Substitutions in a nanobody designed against a Woesebacteria ATP-cone protein

The target, an ATP-cone domain-containing protein from Candidatus Woesebacteria: MGILRVKKKDGSEEDFDKGKITAGVIKSGASEEEAEKVVQEVEIWANTVEGGVVSTDEIAAKVVESLLGVNLKASTSFEEYRKTKTSESN

The starting nanobody: QVQLQESGGGLVQAGGSLRLSCAASGNVDSILVMGWYRQAPGKEREFVAAIARSGKTKYADSVKGRFTISRDNAKNTVYLQMNSLKPEDTAVYYCASLSGEYWGQGTQVTVSS

A model of the two together, with the target as the first chain:
Amino acid sequence: MGILRVKKKDGSEEDFDKGKITAGVIKSGASEEEAEKVVQEVEIWANTVEGGVVSTDEIAAKVVESLLGVNLKASTSFEEYRKTKTSESN
Amino acid sequence: QVQLQESGGGLVQAGGSLRLSCAASGNVDSILVMGWYRQAPGKEREFVAAIARSGKTKYADSVKGRFTISRDNAKNTVYLQMNSLKPEDTAVYYCASLSGEYWGQGTQVTVSS
């Protein structure tokens, strides 16, 4: 696997950070087990992306989609929180 | 901003079918997941179904197997096909973004026994 990069809204890039995803998912009300499943699914998807660069919006969409299948309330909360805190880490 | 407009509600006999539509206009790219919620008189609003841009769906257990949510991205429209309707499905049905930021005005569905 190559090194995954995240393209932020300001155009800068940073390394893909599973910890940020985990923290945001748990803050949205998911359990640690649910967060682990979501992060795993997001990581698998991100590694299929040609070029090794994903945007923060694509990551958010995948997190919301993954949560939709495991914890609807957390999916709702994650999307609500994201719209108030976009471009910032948790 | 986004505007959501429901249509397709009405009165139907138990066992019948209805198809609801939700047309979205405005900055629709800001919406990741669209859904349907319903509220019967005197009850709390409850989740019915949702669909992500990818086409991934989620249903409440009470409607699974009877309702199908779908979307037409070219028309920015989400549909709810409701089959095998029961009197307990009677409610005002709302189209909404999953974040709760945008809500339609609602369309009444009444299922007579």

The site is mostly helical and mixes hydrophobic and charged side chains. Numbering is sequential along each chain and follows no antibody scheme. The nanobody's CDR1 lies against target A61, V64, L68 and E79, and its CDR2 against target E65 and L68. Framework residue F47 meets target L72, while CDR3 covers target S75, T76, E79 and K83.

All structures are models, and every effect on binding is a computed estimate that no experiment has tested. Substitutions are always in the nanobody. Each mutant is made from and compared with the template, the best design so far.

Mutant 1. K58→R changes a CDR2 lysine that rests against target L68. The substitution is predicted to improve binding, and the mutant becomes the template. R58 keeps the contact and adds a hydrogen bond to the backbone of L68, which its longer side chain and guanidinium group probably reach more easily.

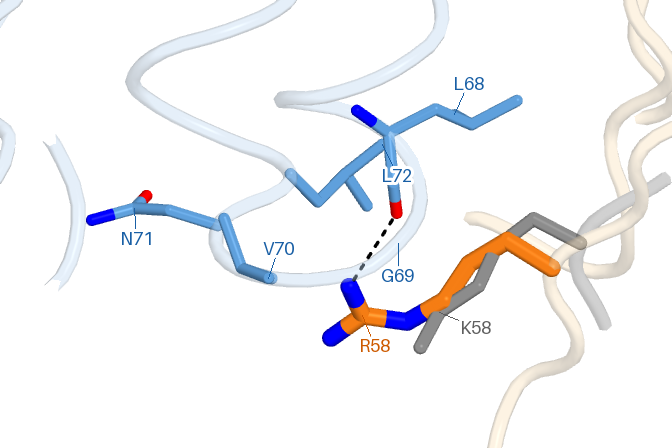
K58→R beside target L68 to L72, with the old side chain gray, the new one orange and target residues blue. In every panel, a dashed line is a polar contact in that particular model; the text goes by what most predictions agree on, which may be fewer bonds.

Mutant 2. K56→R replaces a CDR2 lysine lying against target E65. Predicted binding is about the same, and the template is retained. R56 still touches E65 and forms a salt bridge with target E41. The cost of removing water from both charges may offset the new pairing.

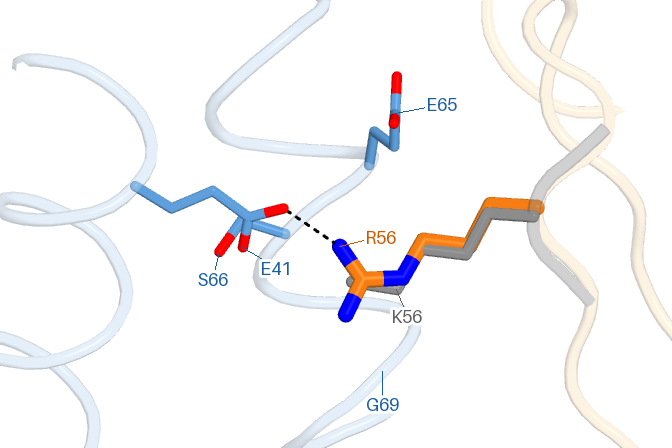
K56→R with target E41, E65, S66 and G69.

Mutant 3. R58→I exchanges the arginine bonded to the backbone of target L68 for a branched hydrophobic residue. This is predicted to weaken binding, so R58 stays. I58 touches L68, but its side chain cannot donate a hydrogen bond. A new bond from nanobody K56 to the backbone of target E65 apparently does not compensate.

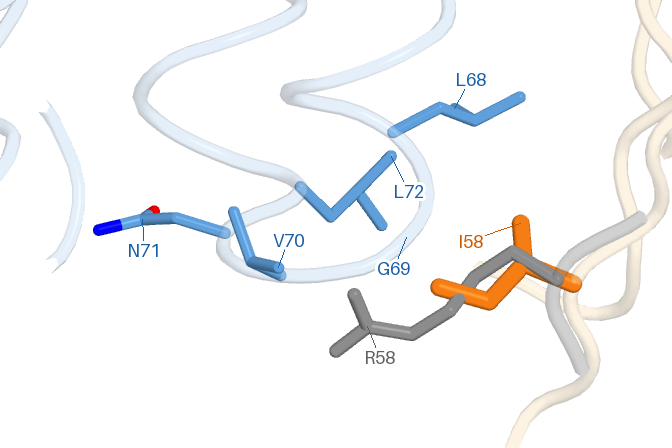
R58→I with target L68 to L72.

Mutant 4. L32→Y, R58→K and S99→L span all three loops. In the template, L32 touches target A61, V64, E79 and R82, R58 bonds to target L68, and S99 meets target E79. Predicted binding is far weaker, and the mutant is dropped. No reliable bound arrangement emerges. The return to lysine undoes an earlier gain, and the two larger side chains may crowd the area around E79.

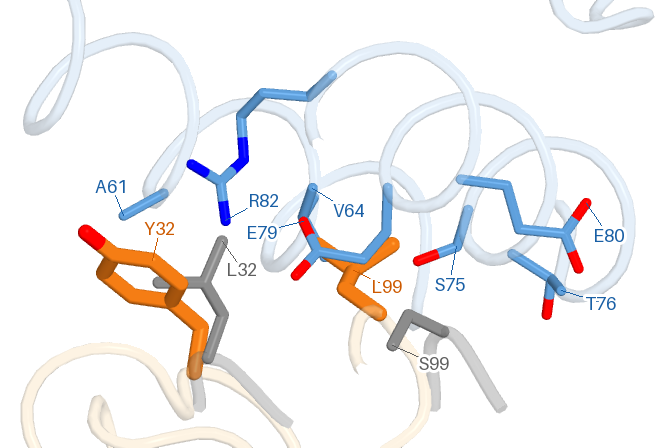
L32→Y and S99→L overlaid on the template's pose, near target A61, V64, E79 and R82.

Mutant 5. L32→R, K56→R and S99→G alter the same CDR1 leucine, the lysine on target E65 and the serine on target E79. Together they are predicted to strengthen binding, and all three enter the template. R32 lies along target A60, A61 and V64 and forms a salt bridge with E79, despite the like charge of target R82 nearby. R56 pairs with target E41 and bonds to the E65 backbone. G99 makes little contact, while nanobody V33 and L98 now reach target V64 and E79, respectively. Arginine plausibly suits position 32 because its stem covers nonpolar surface while its tip meets an acid, but the individual contributions are unresolved.

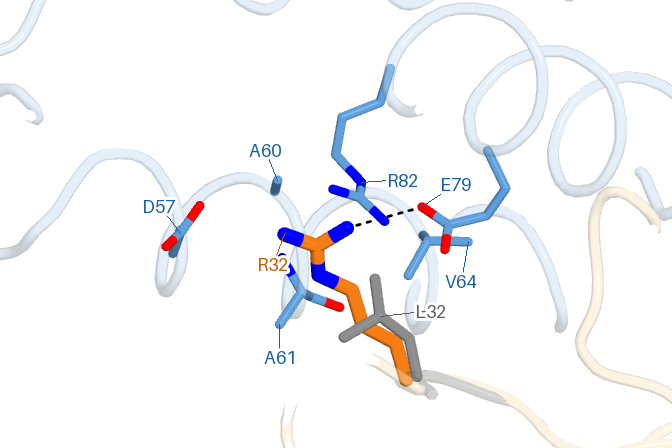
L32→R with target D57, A60, A61, V64, E79 and R82.

Mutant 6. A52→Y and S54→F put aromatic rings in CDR2, where A52 touches target E65 and S54 hydrogen-bonds to it. The pair is predicted to impair binding severely and is discarded. The mutant cannot be placed on the target with confidence, possibly because there is too little room for two rings beside E65.

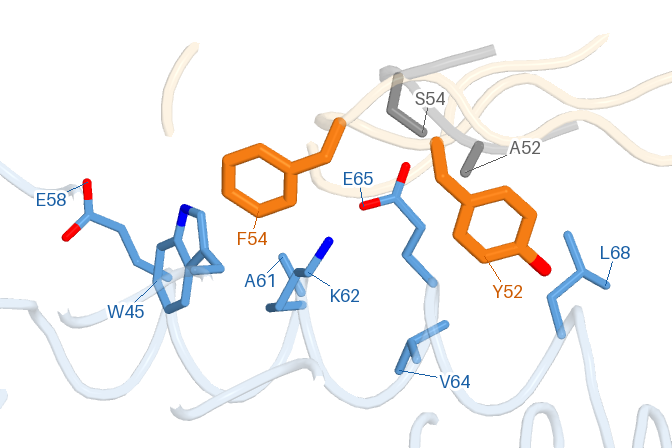
A52→Y and S54→F near target W45, A61, K62, E65 and L68.

Mutant 7. R56→Q neutralizes the residue that pairs with target E41 and bonds to the backbone of target E65. Predicted binding is weaker, and R56 is kept. Q56 touches E65 but makes neither polar interaction, and nanobody E101 loses its salt bridge with target K83. Since lysine and arginine fare alike in mutant 2, positive charge probably matters near these glutamates.

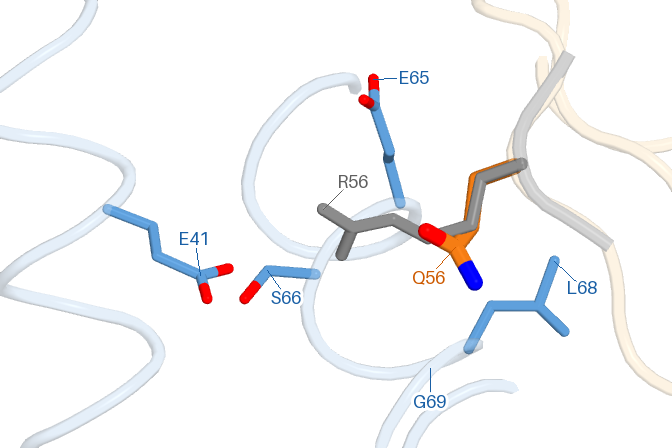
R56→Q with target E41, E65, S66, L68 and G69.

Mutant 8. S54→G and R58→G remove the side chains that hydrogen-bond to target E65 and L68, respectively. The mutant is predicted to diminish binding greatly and is set aside. Its contacts are too uncertain to describe. Losing R58 is a plausible cause, given mutant 3, although neither glycine is tested alone.

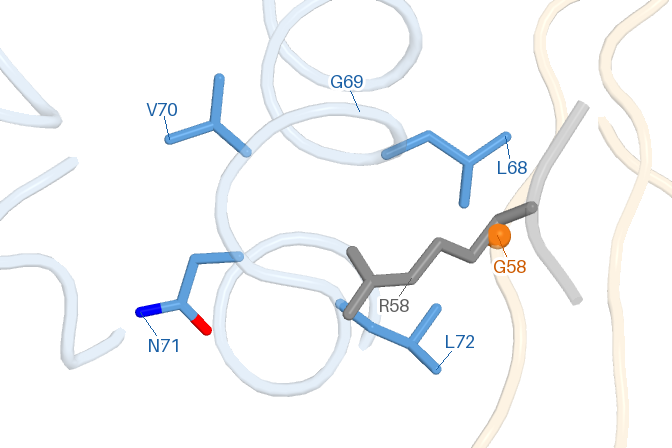
R58→G with target L68 to L72.

Mutant 9. R32→F, S54→L and G99→L place hydrophobic groups at the salt bridge to target E79, the hydrogen bond to target E65 and a glycine that grazes target T76, E79 and E80. Predicted binding is much weaker, leaving the template unchanged. F32 covers target A60, A61, V64 and E79, L54 meets target K62 and E65, and L99 spans target T76, E79, E80 and K83. Backbone hydrogen bonds form to E65 and E79, but the salt bridge disappears, as do the contacts that nanobody V33 and L98 gain in mutant 5. Covering charged residues with nonpolar groups is probably a poor exchange.

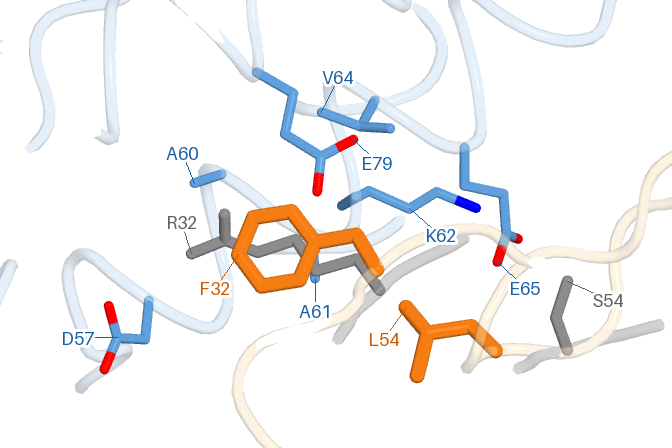
R32→F and S54→L near target A61, K62, V64, E65 and E79.

Mutant 10. R32→D reverses the charge paired with target E79, and A52→N enlarges the residue against target E65. The combination is predicted to weaken binding sharply and is not adopted. Modeling yields no dependable complex, though repulsion between the new aspartate and the target's glutamates is a reasonable explanation.

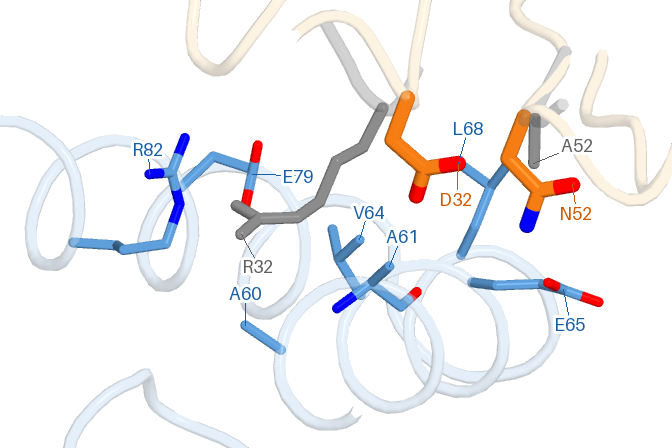
R32→D and A52→N overlaid on the template's pose, near target A61, V64, E65 and E79.

Mutant 11. L98→V shortens the CDR3 leucine seated against target S75, T76 and E79. This substitution alone is predicted to impair binding greatly, so L98 stays. No convincing binding mode remains. Valine branches closer to the backbone and may be unable to reach the surface that leucine covers.

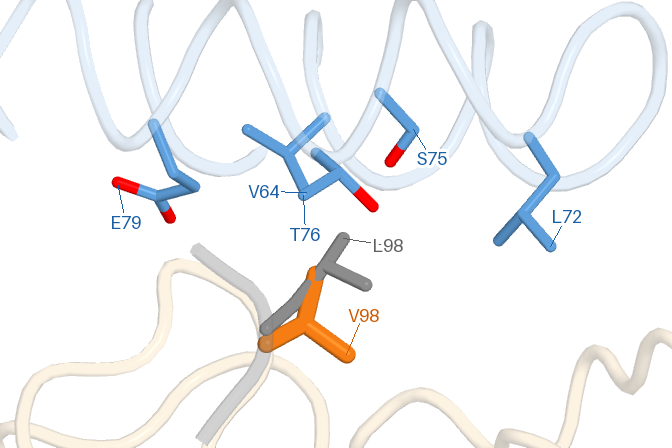
L98→V with target V64, L72, S75, T76 and E79.

Mutant 12. S54→T, R58→Q and L98→I change the hydrogen-bond donors to target E65 and L68 and the leucine on target S75, T76 and E79. Predicted binding is far weaker, and none is kept. The placement is uncertain, so contacts offer no explanation. Isoleucine shares valine's early branch and may fit poorly, but the other substitutions could also contribute.

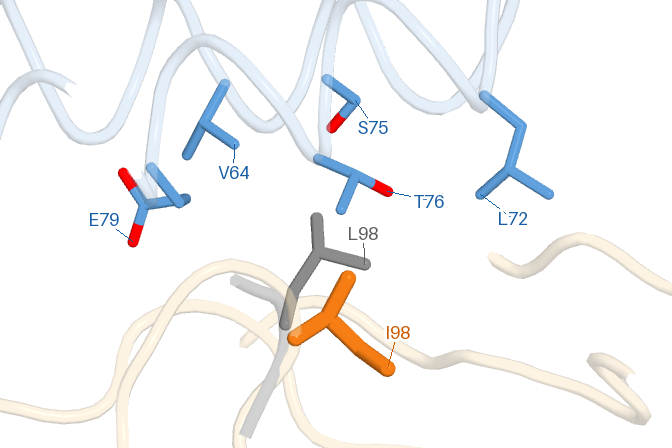
L98→I overlaid on the template's pose, near target V64, L72, S75, T76 and E79.

Mutant 13. G99→L adds bulk beside target T76, E79 and E80, while E101→D shortens the acid paired with target K83. These are predicted to diminish binding severely, and the template stands. No trustworthy pose results. All three mutants carrying L99 fare badly, which suggests that leucine is unwelcome there, although each has other changes.

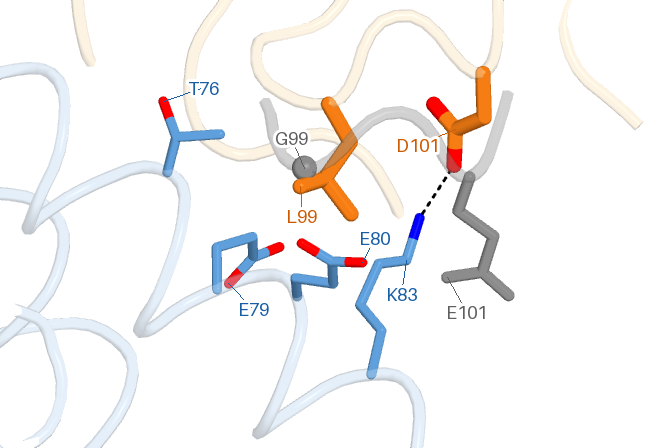
G99→L and E101→D with target T76, E79, E80 and K83.

Mutant 14. R32→D, L98→I and G99→D alter three neighbors of target E79, which respectively pair with it, press against it and graze it. Predicted binding is much weaker, and the mutant is rejected. D32 sits near target E65, and I98 loses target S75. D99 gains a salt bridge with target K83 but lies close to E79. Two close approaches between acids probably outweigh that gain.

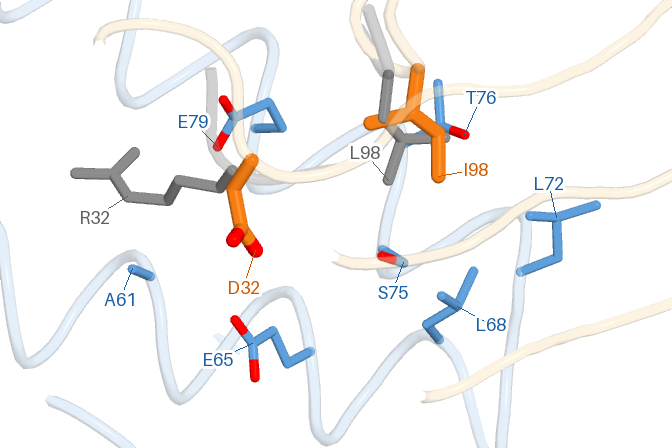
L98→I and R32→D near target E65, S75, T76 and E79.

Mutant 15. L98→F puts a ring in place of the leucine on target S75, T76 and E79. It is predicted to weaken binding and is not carried forward. F98 touches target L68, L72, S75 and T76 and makes a backbone hydrogen bond to target K83. However, it leaves E79, and nanobody R32 loses target V64. The ring may shift the interface away from a better overall fit.

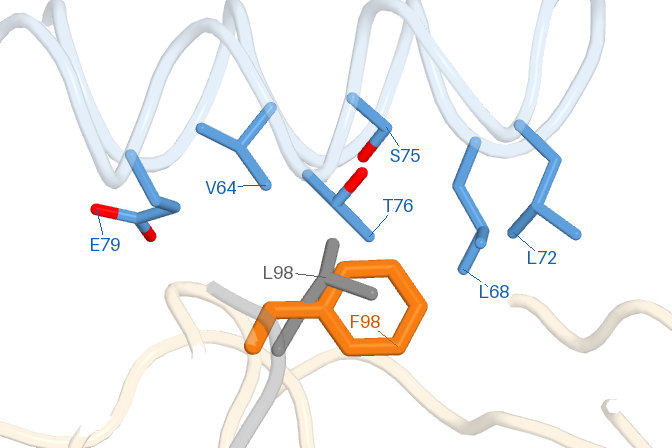
L98→F with target V64, L68, L72, S75, T76 and E79.

Mutant 16. S54→N, L98→I and G99→K replace the serine bonded to target E65 and the two CDR3 residues beside target E79. The set is predicted to impair binding greatly and is dropped. Without a credible pose, the cause is unclear. A lysine near target E79 and E80 might offer attraction, but its bulk or the other substitutions may cost more.

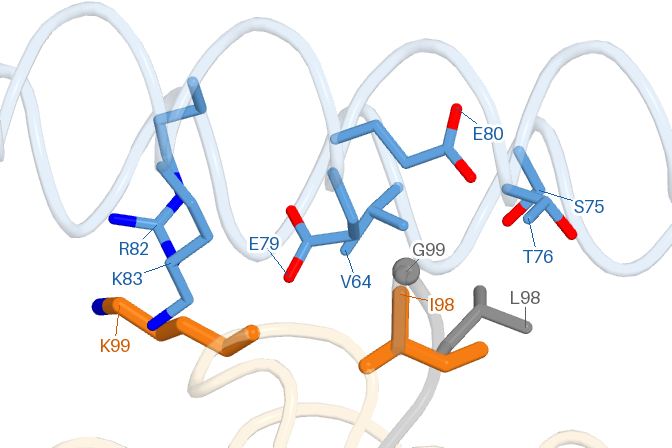
L98→I and G99→K overlaid on the template's pose, near target S75, T76, E79 and E80.

Mutant 17. L98→E introduces an acid where leucine contacts target S75, T76 and E79. Predicted binding is far weaker, and leucine is retained. The complex is not reliably modeled. Glutamate probably both sacrifices nonpolar contact and repels E79.

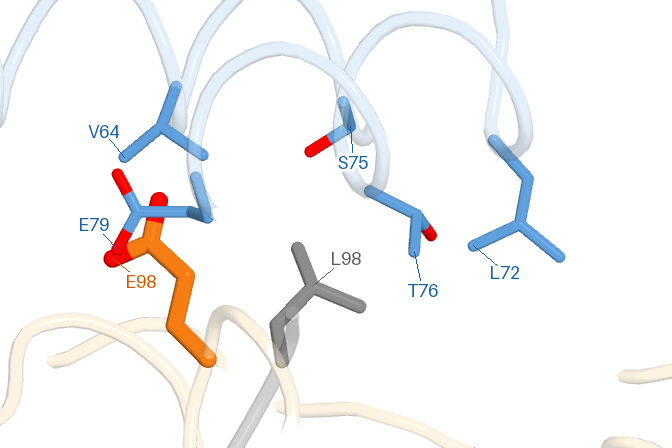
L98→E with target V64, L72, S75, T76 and E79.

Mutant 18. S30→R changes a CDR1 serine whose backbone bonds to target K83, and S54→G removes the hydroxyl bonded to target E65. The pair is predicted to boost binding and enters the template. R30 rests against target R82 and bonds to it through its own backbone, despite their like charges. G54 only brushes E65, and nanobody E101 loses its salt bridge with K83. Meanwhile, nanobody R53 gains a salt bridge with target D57, and the backbone of nanobody R56 bonds to E65. Glycine may let CDR2 settle differently, but neither substitution can be credited alone.

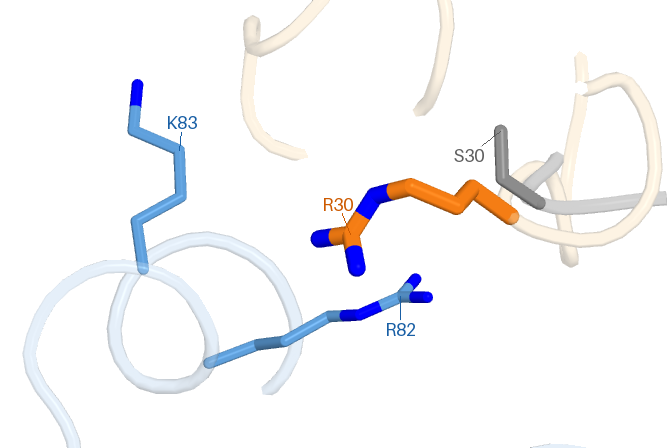
S30→R with target R82 and K83.

The best design overall is mutant 18: QVQLQESGGGLVQAGGSLRLSCAASGNVDRIRVMGWYRQAPGKEREFVAAIARGGRTRYADSVKGRFTISRDNAKNTVYLQMNSLKPEDTAVYYCASLGGEYWGQGTQVTVSS

It carries S30→R, L32→R, S54→G, K56→R, K58→R and S99→G. Its predicted binding is far stronger than that of the starting nanobody, and its interface is modeled with confidence.

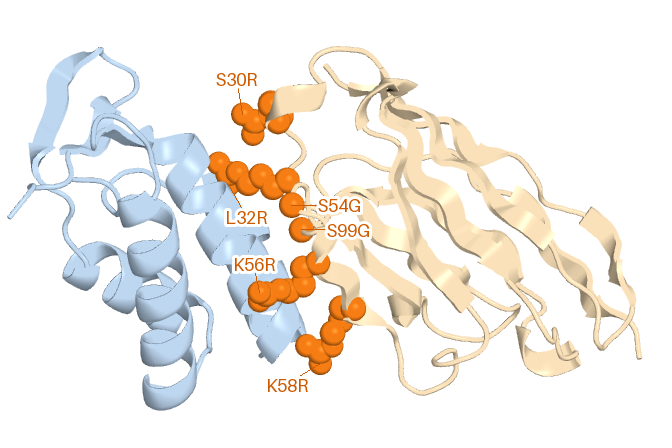
The final complex, with the target pale blue, the nanobody pale orange and side chains that differ from the start as orange spheres.

The predictions favor a binder that sets positive charges against the target's acids while covering its nonpolar patches. Nanobody R32 pairs with target D57 and E79, R53 with target D57, and R56 with target E41, though lysine may serve at 56. Arginine is preferred at 58, where it bonds to the backbone of target L68. Nanobody V33, F47 and A50 cover target V64, L72 and L68, respectively, and position 98 favors leucine over valine, phenylalanine and glutamate. Small residues at nanobody positions 52, 54 and 99 and arginine at 30 are also favored, although only combined substitutions support this. With the same caveat, the predictions argue against an acid at 32, isoleucine at 98 and bulky hydrophobic groups at 52, 54 or 99.